The site on this target, a DUF503 domain-containing protein from a candidate division Zixibacteria bacterium, consists mostly of β-strands. It mixes small and branched nonpolar side chains with polar groups, so a binder must cover a greasy surface without burying hydrogen-bonding groups unpaired.

Target sequence: MVTVALRCRLELPGVGSLKEKRRILKSLMARLRNSFNISIAEVGDNDVLRTATLGAAVVANSSSFADQVIAKVVDRIKSEPELILADYQTELY

Starting 81-residue minibinder: MKQNAFFIGSMLIVKFIDPKSGEQYAMVFEVDKDNNAKPLSKFDKDGEKLPIDKKEAKKVLEELKKSGKLEEAIKKHLKLQ

Here is the predicted structure of the unmutated complex.
């Protein structure tokens, strides 16, 4: 059993309020949880309105399978119209 | 119970062996600013998502606290911040 962490830094250029930011992020995280066997949450306190960091964990019996899931998650995030994936990192545990 | 724990951001991942079945699981908690932990997910060894039992989650967390492994995970996480 391995765990792979995914950390995503997002930019939300069209967001005008913290309420709008929370709506967009909650919707994205719910859809990702429903589509993939992952745990996902917003990381840290972020006072900057138009940025966010998401952390996700994938548990699998092999790192190869976990990496495939992560690649699909990253592709889904890249296709979101309301945000930009600025950076992401993975780490094996 | 044999346990190992680490943080990914605000998520605490606890790997453990259920003493009754001998099977390995992972349980994920979201930890808030006040160090309150809420269970998010449970996985079997193959990564399949399982239902969460609140009594089991409480036991996993309490055993992690008693063994000192929660404090170790927090210190390691803070060192990386």
């Amino acid at each position: 059993m391995v765990t792979v962490a995914l950390r995503c830094r997002l930019e939300l250029p069209g967001v005008g309020s913290l309420k709008e930011k929370r709506r967009i992020l909650k919707s994205l995280m719910a859809r990702l949880r429903n589509s993939f066997n992952i745990s996902i949450a917003e990381v840290g306190d972020n006072d900057v309105l138009r940025t966010a960091t998401l952390g996700a964990a994938v548990v699998a019996n092999s790192s190869s399978f976990a990496d495939q899931v992560i690649a699909k998650v990253v592709d889904r995030i890249k296709s979101e119209p309301e945000l930009i994936l600025a950076d992401y990192q993975t780490e094996l545990y | 119970m044999k346990q190992n724990a680490f943080f990914i951001g605000s998520m605490l991942i606890v790997k453990f062996i259920d003493p009754k079945s001998g099977e390995q699981y992972a349980m994920v908690f979201e930890v808030d600013k006040d160090n309150n932990a809420k269970p998010l997910s449970k996985f079997d060894k193959d990564g399949e998502k399982l239902p969460i039992d609140k009594k089991e989650a409480k036991k996993v967390l309490e055993e992690l606290k008693k063994s000192g492994k929660l404090e170790e995970a927090i210190k390691k996480h803070l060192k990386l911040q």

All structures and binding changes were computed, and none was checked by measurement. Mutations refer to the binder, and each variant was built on and compared with the running best.

## Variant 1: M11L/V28I

Met11, in strand 2, lay across target Ser39, Ile40, Ala41, Gly55 and Ala56, while Val28 touched Ser39. The M11L/V28I change was predicted to be roughly neutral for binding and was not kept. Leu11 retained its partners except Gly55, and Ile28 still met Ser39, suggesting that similar aliphatic side chains fit.

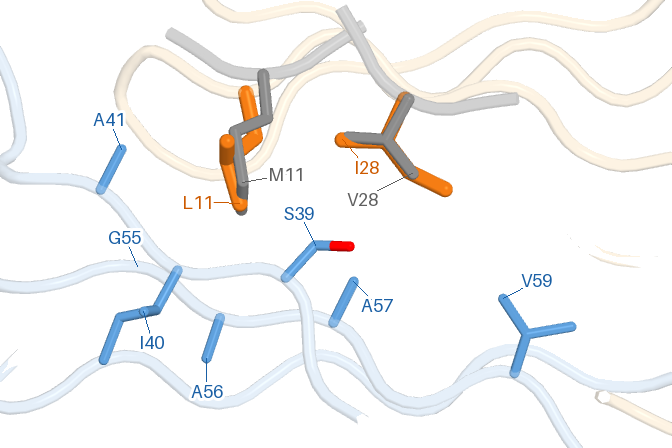
M11L/V28I near target Ser39, Ala41 and Gly55, with old side chains gray, new ones orange and target residues blue. In every panel, a dashed line is a polar contact in that particular model; some don't hold up in repeat predictions, and the text doesn't count them.

## Variant 2: E23K/S41D

Glu23 had no persistent target contact, and Ser41, in strand 4, hydrogen-bonded to target Ser39. E23K/S41D was likely a large improvement and became the running best. Asp41 both bonded to and packed against Ser39, while Lys23 made no lasting contact. A carboxylate may suit that hydroxyl, although neither mutation was tested alone.

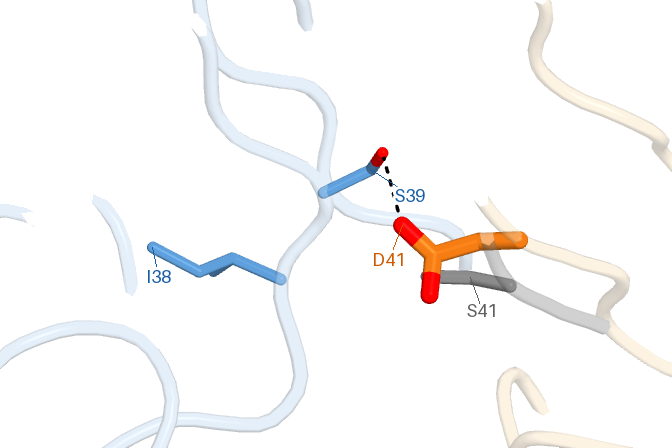
S41D beside target Ile38 and Ser39.

## Variant 3: E30D/D41N

Glu30, in strand 3, grazed target Ala41 and Glu42, and Asp41 engaged Ser39. In the E30D/D41N variant, predicted recognition of the target was much poorer. Asn41 kept the hydrogen bond without the packing, and Asp30 lost contact. Either the neutral amide or the shortened side chain could have been responsible.

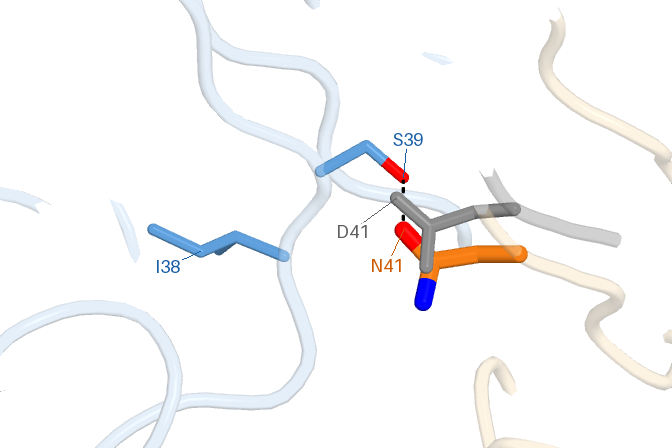
D41N beside target Ile38 and Ser39.

## Variant 4: I13K/K45N

Ile13, in strand 2, brushed target Ala57, and the loop residue Lys45 rested on target Met1. The short version for I13K/K45N: likely much worse binding. No reliable bound arrangement emerged. Placing a charge against a nonpolar patch was one plausible cause.

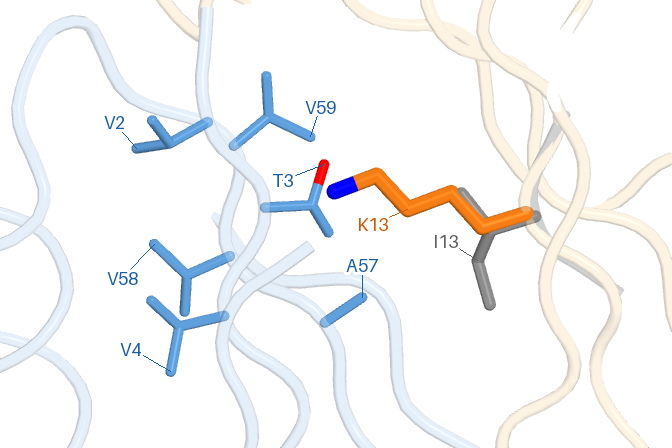
I13K, overlaid on the earlier design's pose, near target Thr3, Ala57 and Val59.

## Variant 5: K45F

Lys45, which leaned against target Met1, was replaced alone. The K45F change hurt predicted binding severely. Phe45 still reached Met1, but binder hydrogen bonds to target Tyr93 and Asn37 disappeared. The loop may need lysine's flexibility or charge.

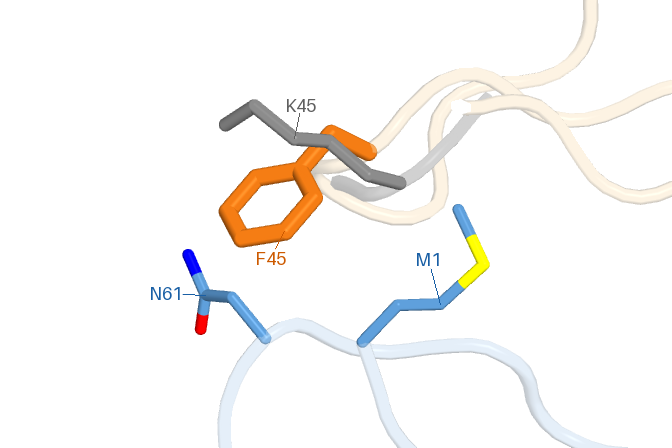
K45F near target Met1 and Asn61.

## Variant 6: K15L/F43I

Lys15, in strand 2, touched target Met1 and hydrogen-bonded to the Tyr93 backbone. Phe43, in strand 4, covered target Asn37, Ile38, Ser39 and Val59. K15L/F43I was likely a setback. Leu15 could not donate the side-chain hydrogen bond and only skimmed Met1, while Ile43 kept just Val59. Both losses may have contributed.

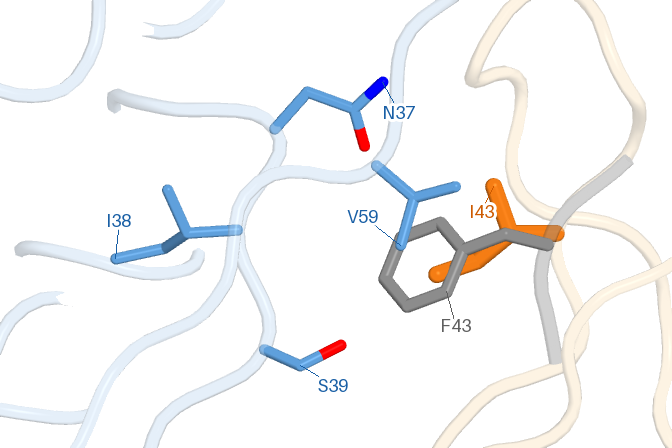
F43I near target Asn37, Ile38, Ser39 and Val59.

## Variant 7: M11F/D46F

Met11 spanned target Ser39 to Ala41, Val43 and Gly55, and the loop residue Asp46 hydrogen-bonded to target Asn61. In the M11F/D46F variant, modelled recognition was far poorer. Phe11 traded Val43 for Ala56, and Phe46 merely packed against Asn61. The rigid ring at 11 or the missing polar bond could explain the decline.

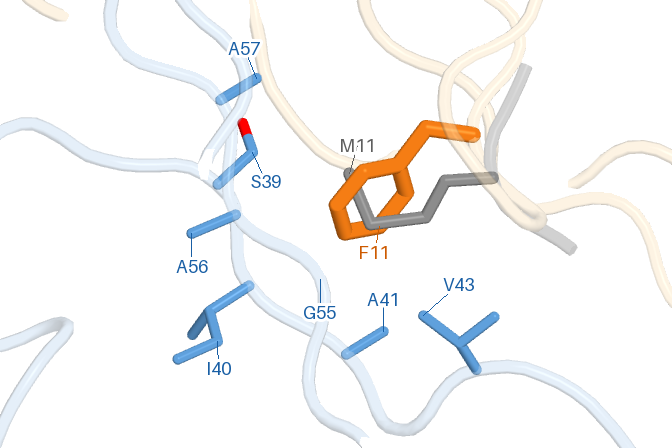
M11F near target Ala41, Val43 and Ala56.

## Variant 8: S10M/K45W

Ser10, in a loop, lightly touched target Glu42 and Val43, and Lys45 contacted Met1. The short version for S10M/K45W: likely far worse binding. Met10 packed against Val43, while Trp45 left Met1 for Asn61. As with K45F, an aromatic ring may have suited this loop poorly.

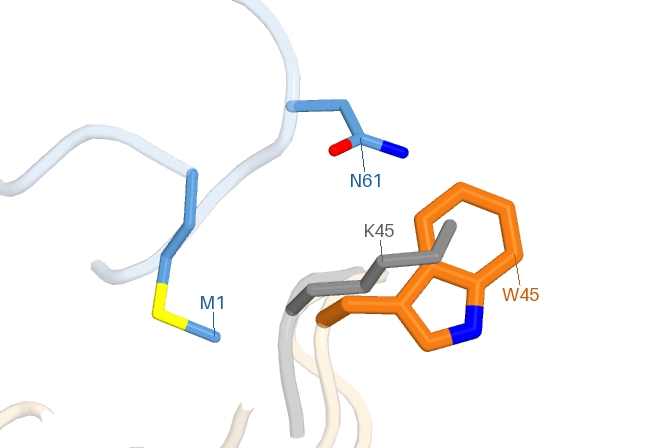
K45W near target Met1 and Asn61.

## Variant 9: K15R/H77N

Lys15 bridged target Met1 and the Tyr93 backbone, whereas His77, in helix 2, had no stable target contact. The K15R/H77N change helped predicted binding and was carried forward. Arg15 preserved both interactions and added packing against Tyr93, while Asn77 remained off the interface. The broad guanidinium group was a plausible, though not isolated, source of the gain.

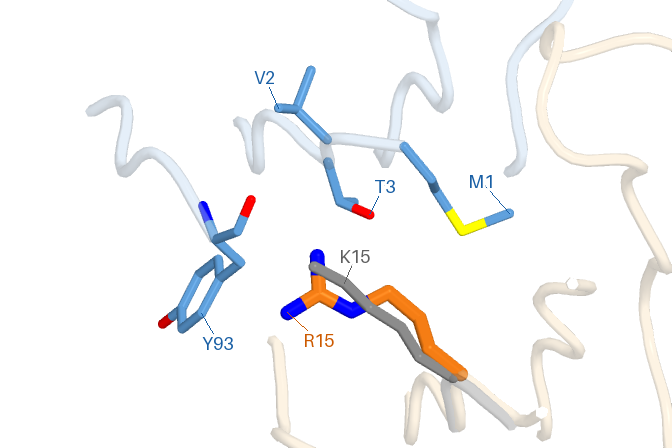
K15R near target Met1 and Tyr93.

## Variant 10: M11F/D44Q

Met11 sat on target Ser39, Ala41, Val43, Gly55 and Ala56, and the loop residue Asp44 skimmed Met1 and Val59. M11F/D44Q was likely a major setback. Gln44 stayed marginal, while Phe11 again lost Val43 and binder Asp46 released Asn61. This repeat suggested that the ring fitted poorly.

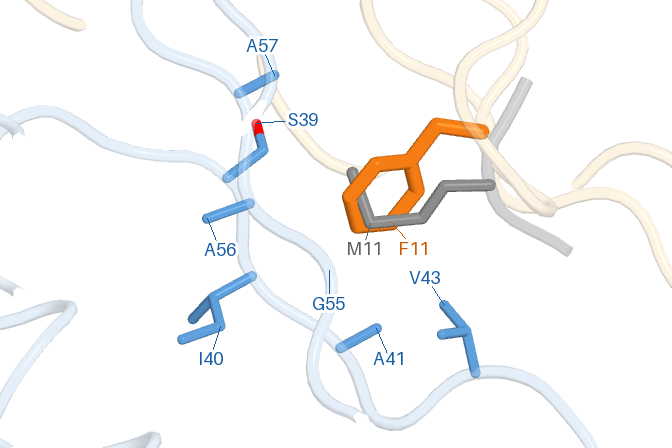
M11F near target Ile40, Ala41 and Val43.

## Variant 11: L40I/F43M

Leu40, in strand 4, grazed target Ser39 to Ala41, and Phe43 covered Ile38, Ser39 and Val59. In the L40I/F43M variant, predicted recognition was essentially intact, and the running best stood. Binder Ile40 brushed only target Ile40, and Met43 retained only Val59. The ring's wider coverage was apparently dispensable here.

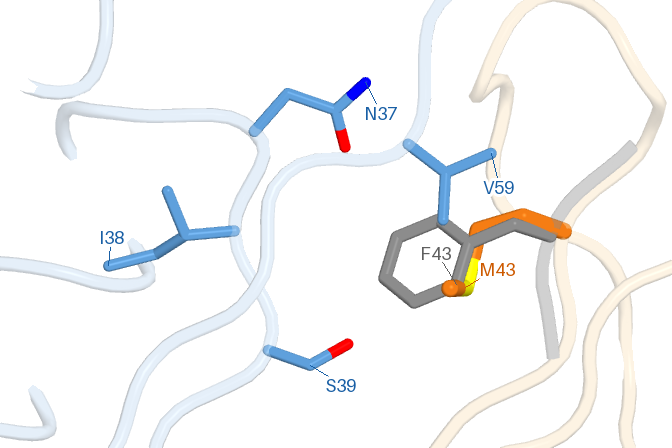
F43M near target Ile38, Ser39 and Val59.

## Variant 12: I8S/E30G

Ile8, in strand 1, packed against target Ala5, and Glu30 against Ala41. The short version for I8S/E30G: likely much worse binding. Ser8 hydrogen-bonded to target Arg7 instead, and Gly30 lost contact. Both alanines probably lost useful cover, and glycine may also have loosened the strand.

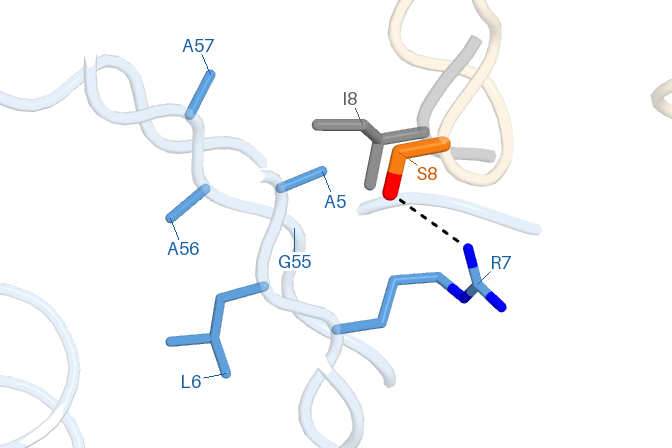
I8S near target Ala5 and Arg7.

## Variant 13: M11Q/R15M

Met11 covered the patch around target Ala41 and Gly55, and Arg15 held Met1 and Tyr93. The M11Q/R15M change sharply hurt predicted binding. Gln11 kept only Ala41, and Met15 only Met1. A polar amide on a largely nonpolar patch and the lost backbone hydrogen bond were both plausible costs.

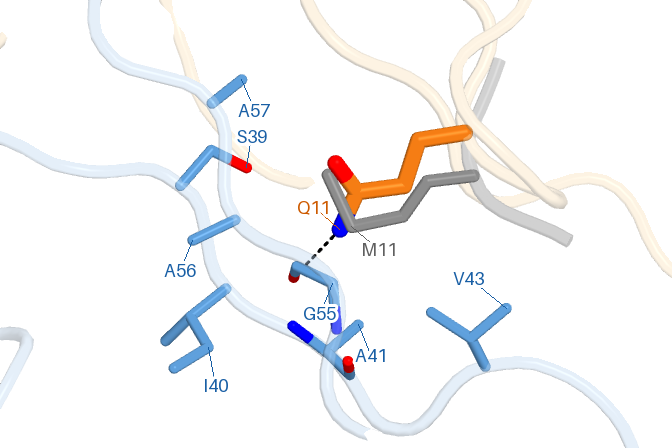
M11Q near target Ala41, Val43 and Gly55.

## Variant 14: I13F

Ile13 made only glancing contact with target Ala57. I13F was likely a large setback. Phe13 packed against target Thr3 and Ala57, but binder Met11, Arg15 and Lys45 lost packing against Gly55, Tyr93 and Met1, respectively. The ring may have propped the surfaces apart.

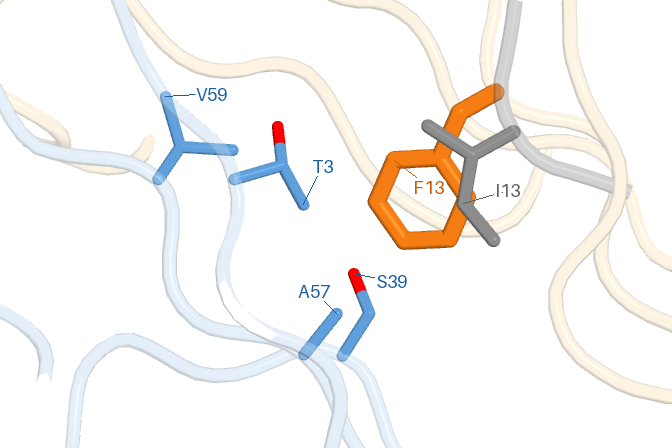
I13F near target Thr3 and Ala57.

## Variant 15: M11Y/K49S

Met11 lay over target Ala41 and its neighbours, and the loop residue Lys49 hydrogen-bonded to the target Ile38 backbone. In the M11Y/K49S variant, computed recognition was much poorer. The complex could not be modelled with confidence. Another ring at 11 may have been too bulky, and serine was perhaps too short to reach Ile38.

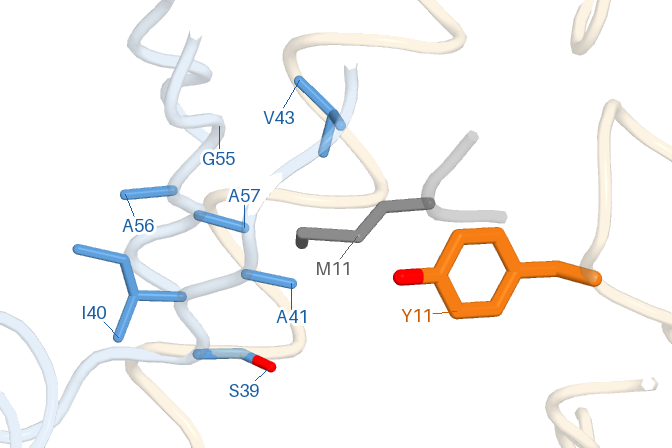
M11Y, overlaid on the earlier design's pose, near target Ala41, Val43 and Gly55.

## Variant 16: E30M

Glu30 rested against target Ala41. The short version for E30M: likely better binding, and the mutation was kept. Met30 touched the same alanine, so the contacts alone did not explain the gain. An uncharged chain of similar length may have suited that methyl group better, while avoiding repulsion from nearby target Glu42.

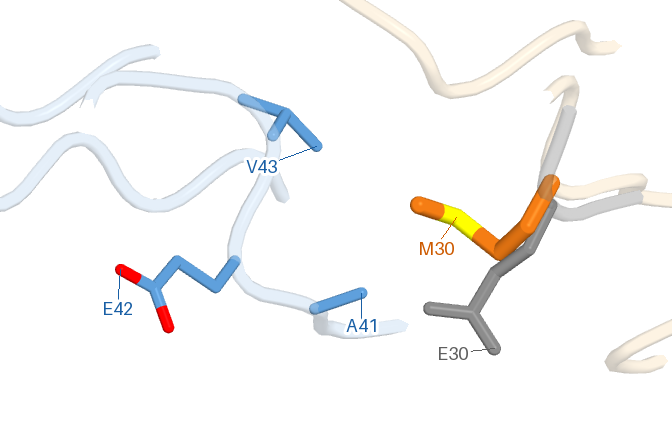
E30M near target Ala41, Glu42 and Val43.

## Interface requirements

The best design carried K15R/E23K/E30M/S41D/H77N and was predicted to bind far better than the start, with a confidently modelled interface.

Final sequence: MKQNAFFIGSMLIVRFIDPKSGKQYAMVFMVDKDNNAKPLDKFDKDGEKLPIDKKEAKKVLEELKKSGKLEEAIKKNLKLQ

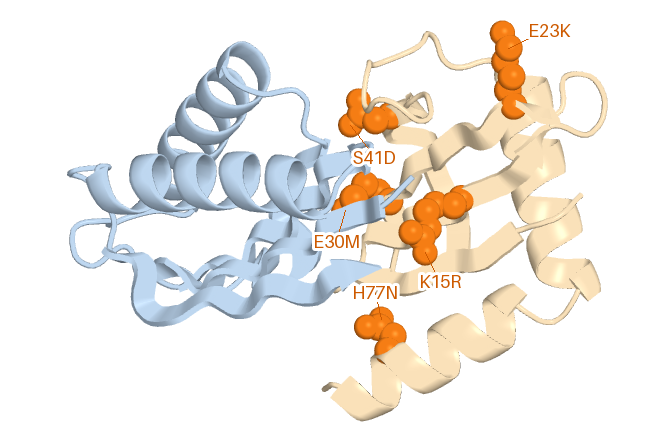
The final complex, with the target pale blue, the binder pale orange and side chains differing from the start as orange spheres.

The predictions favored aliphatic cover of the target's small residues: Ile8 on Ala5, methionine or leucine at 11 over Ile40 and Ala41, and Met30 on Ala41. Binder Phe6 covered target Thr3 and Tyr93 but was never varied, and either phenylalanine or methionine served at 43 against Val59.

Around this core, the favored designs paired binder Arg15 with target Tyr93, Asp41 with Ser39, Asp46 with Asn61, Lys49 with the Ile38 backbone and Lys45 with Met1. The predictions argued against aromatic rings at 13 and 45. On the weaker evidence of paired mutations, they also disfavored rings or glutamine at 11, lysine at 13, shorter side chains at 8 and 30, and loss of the hydrogen-bond donor at 15.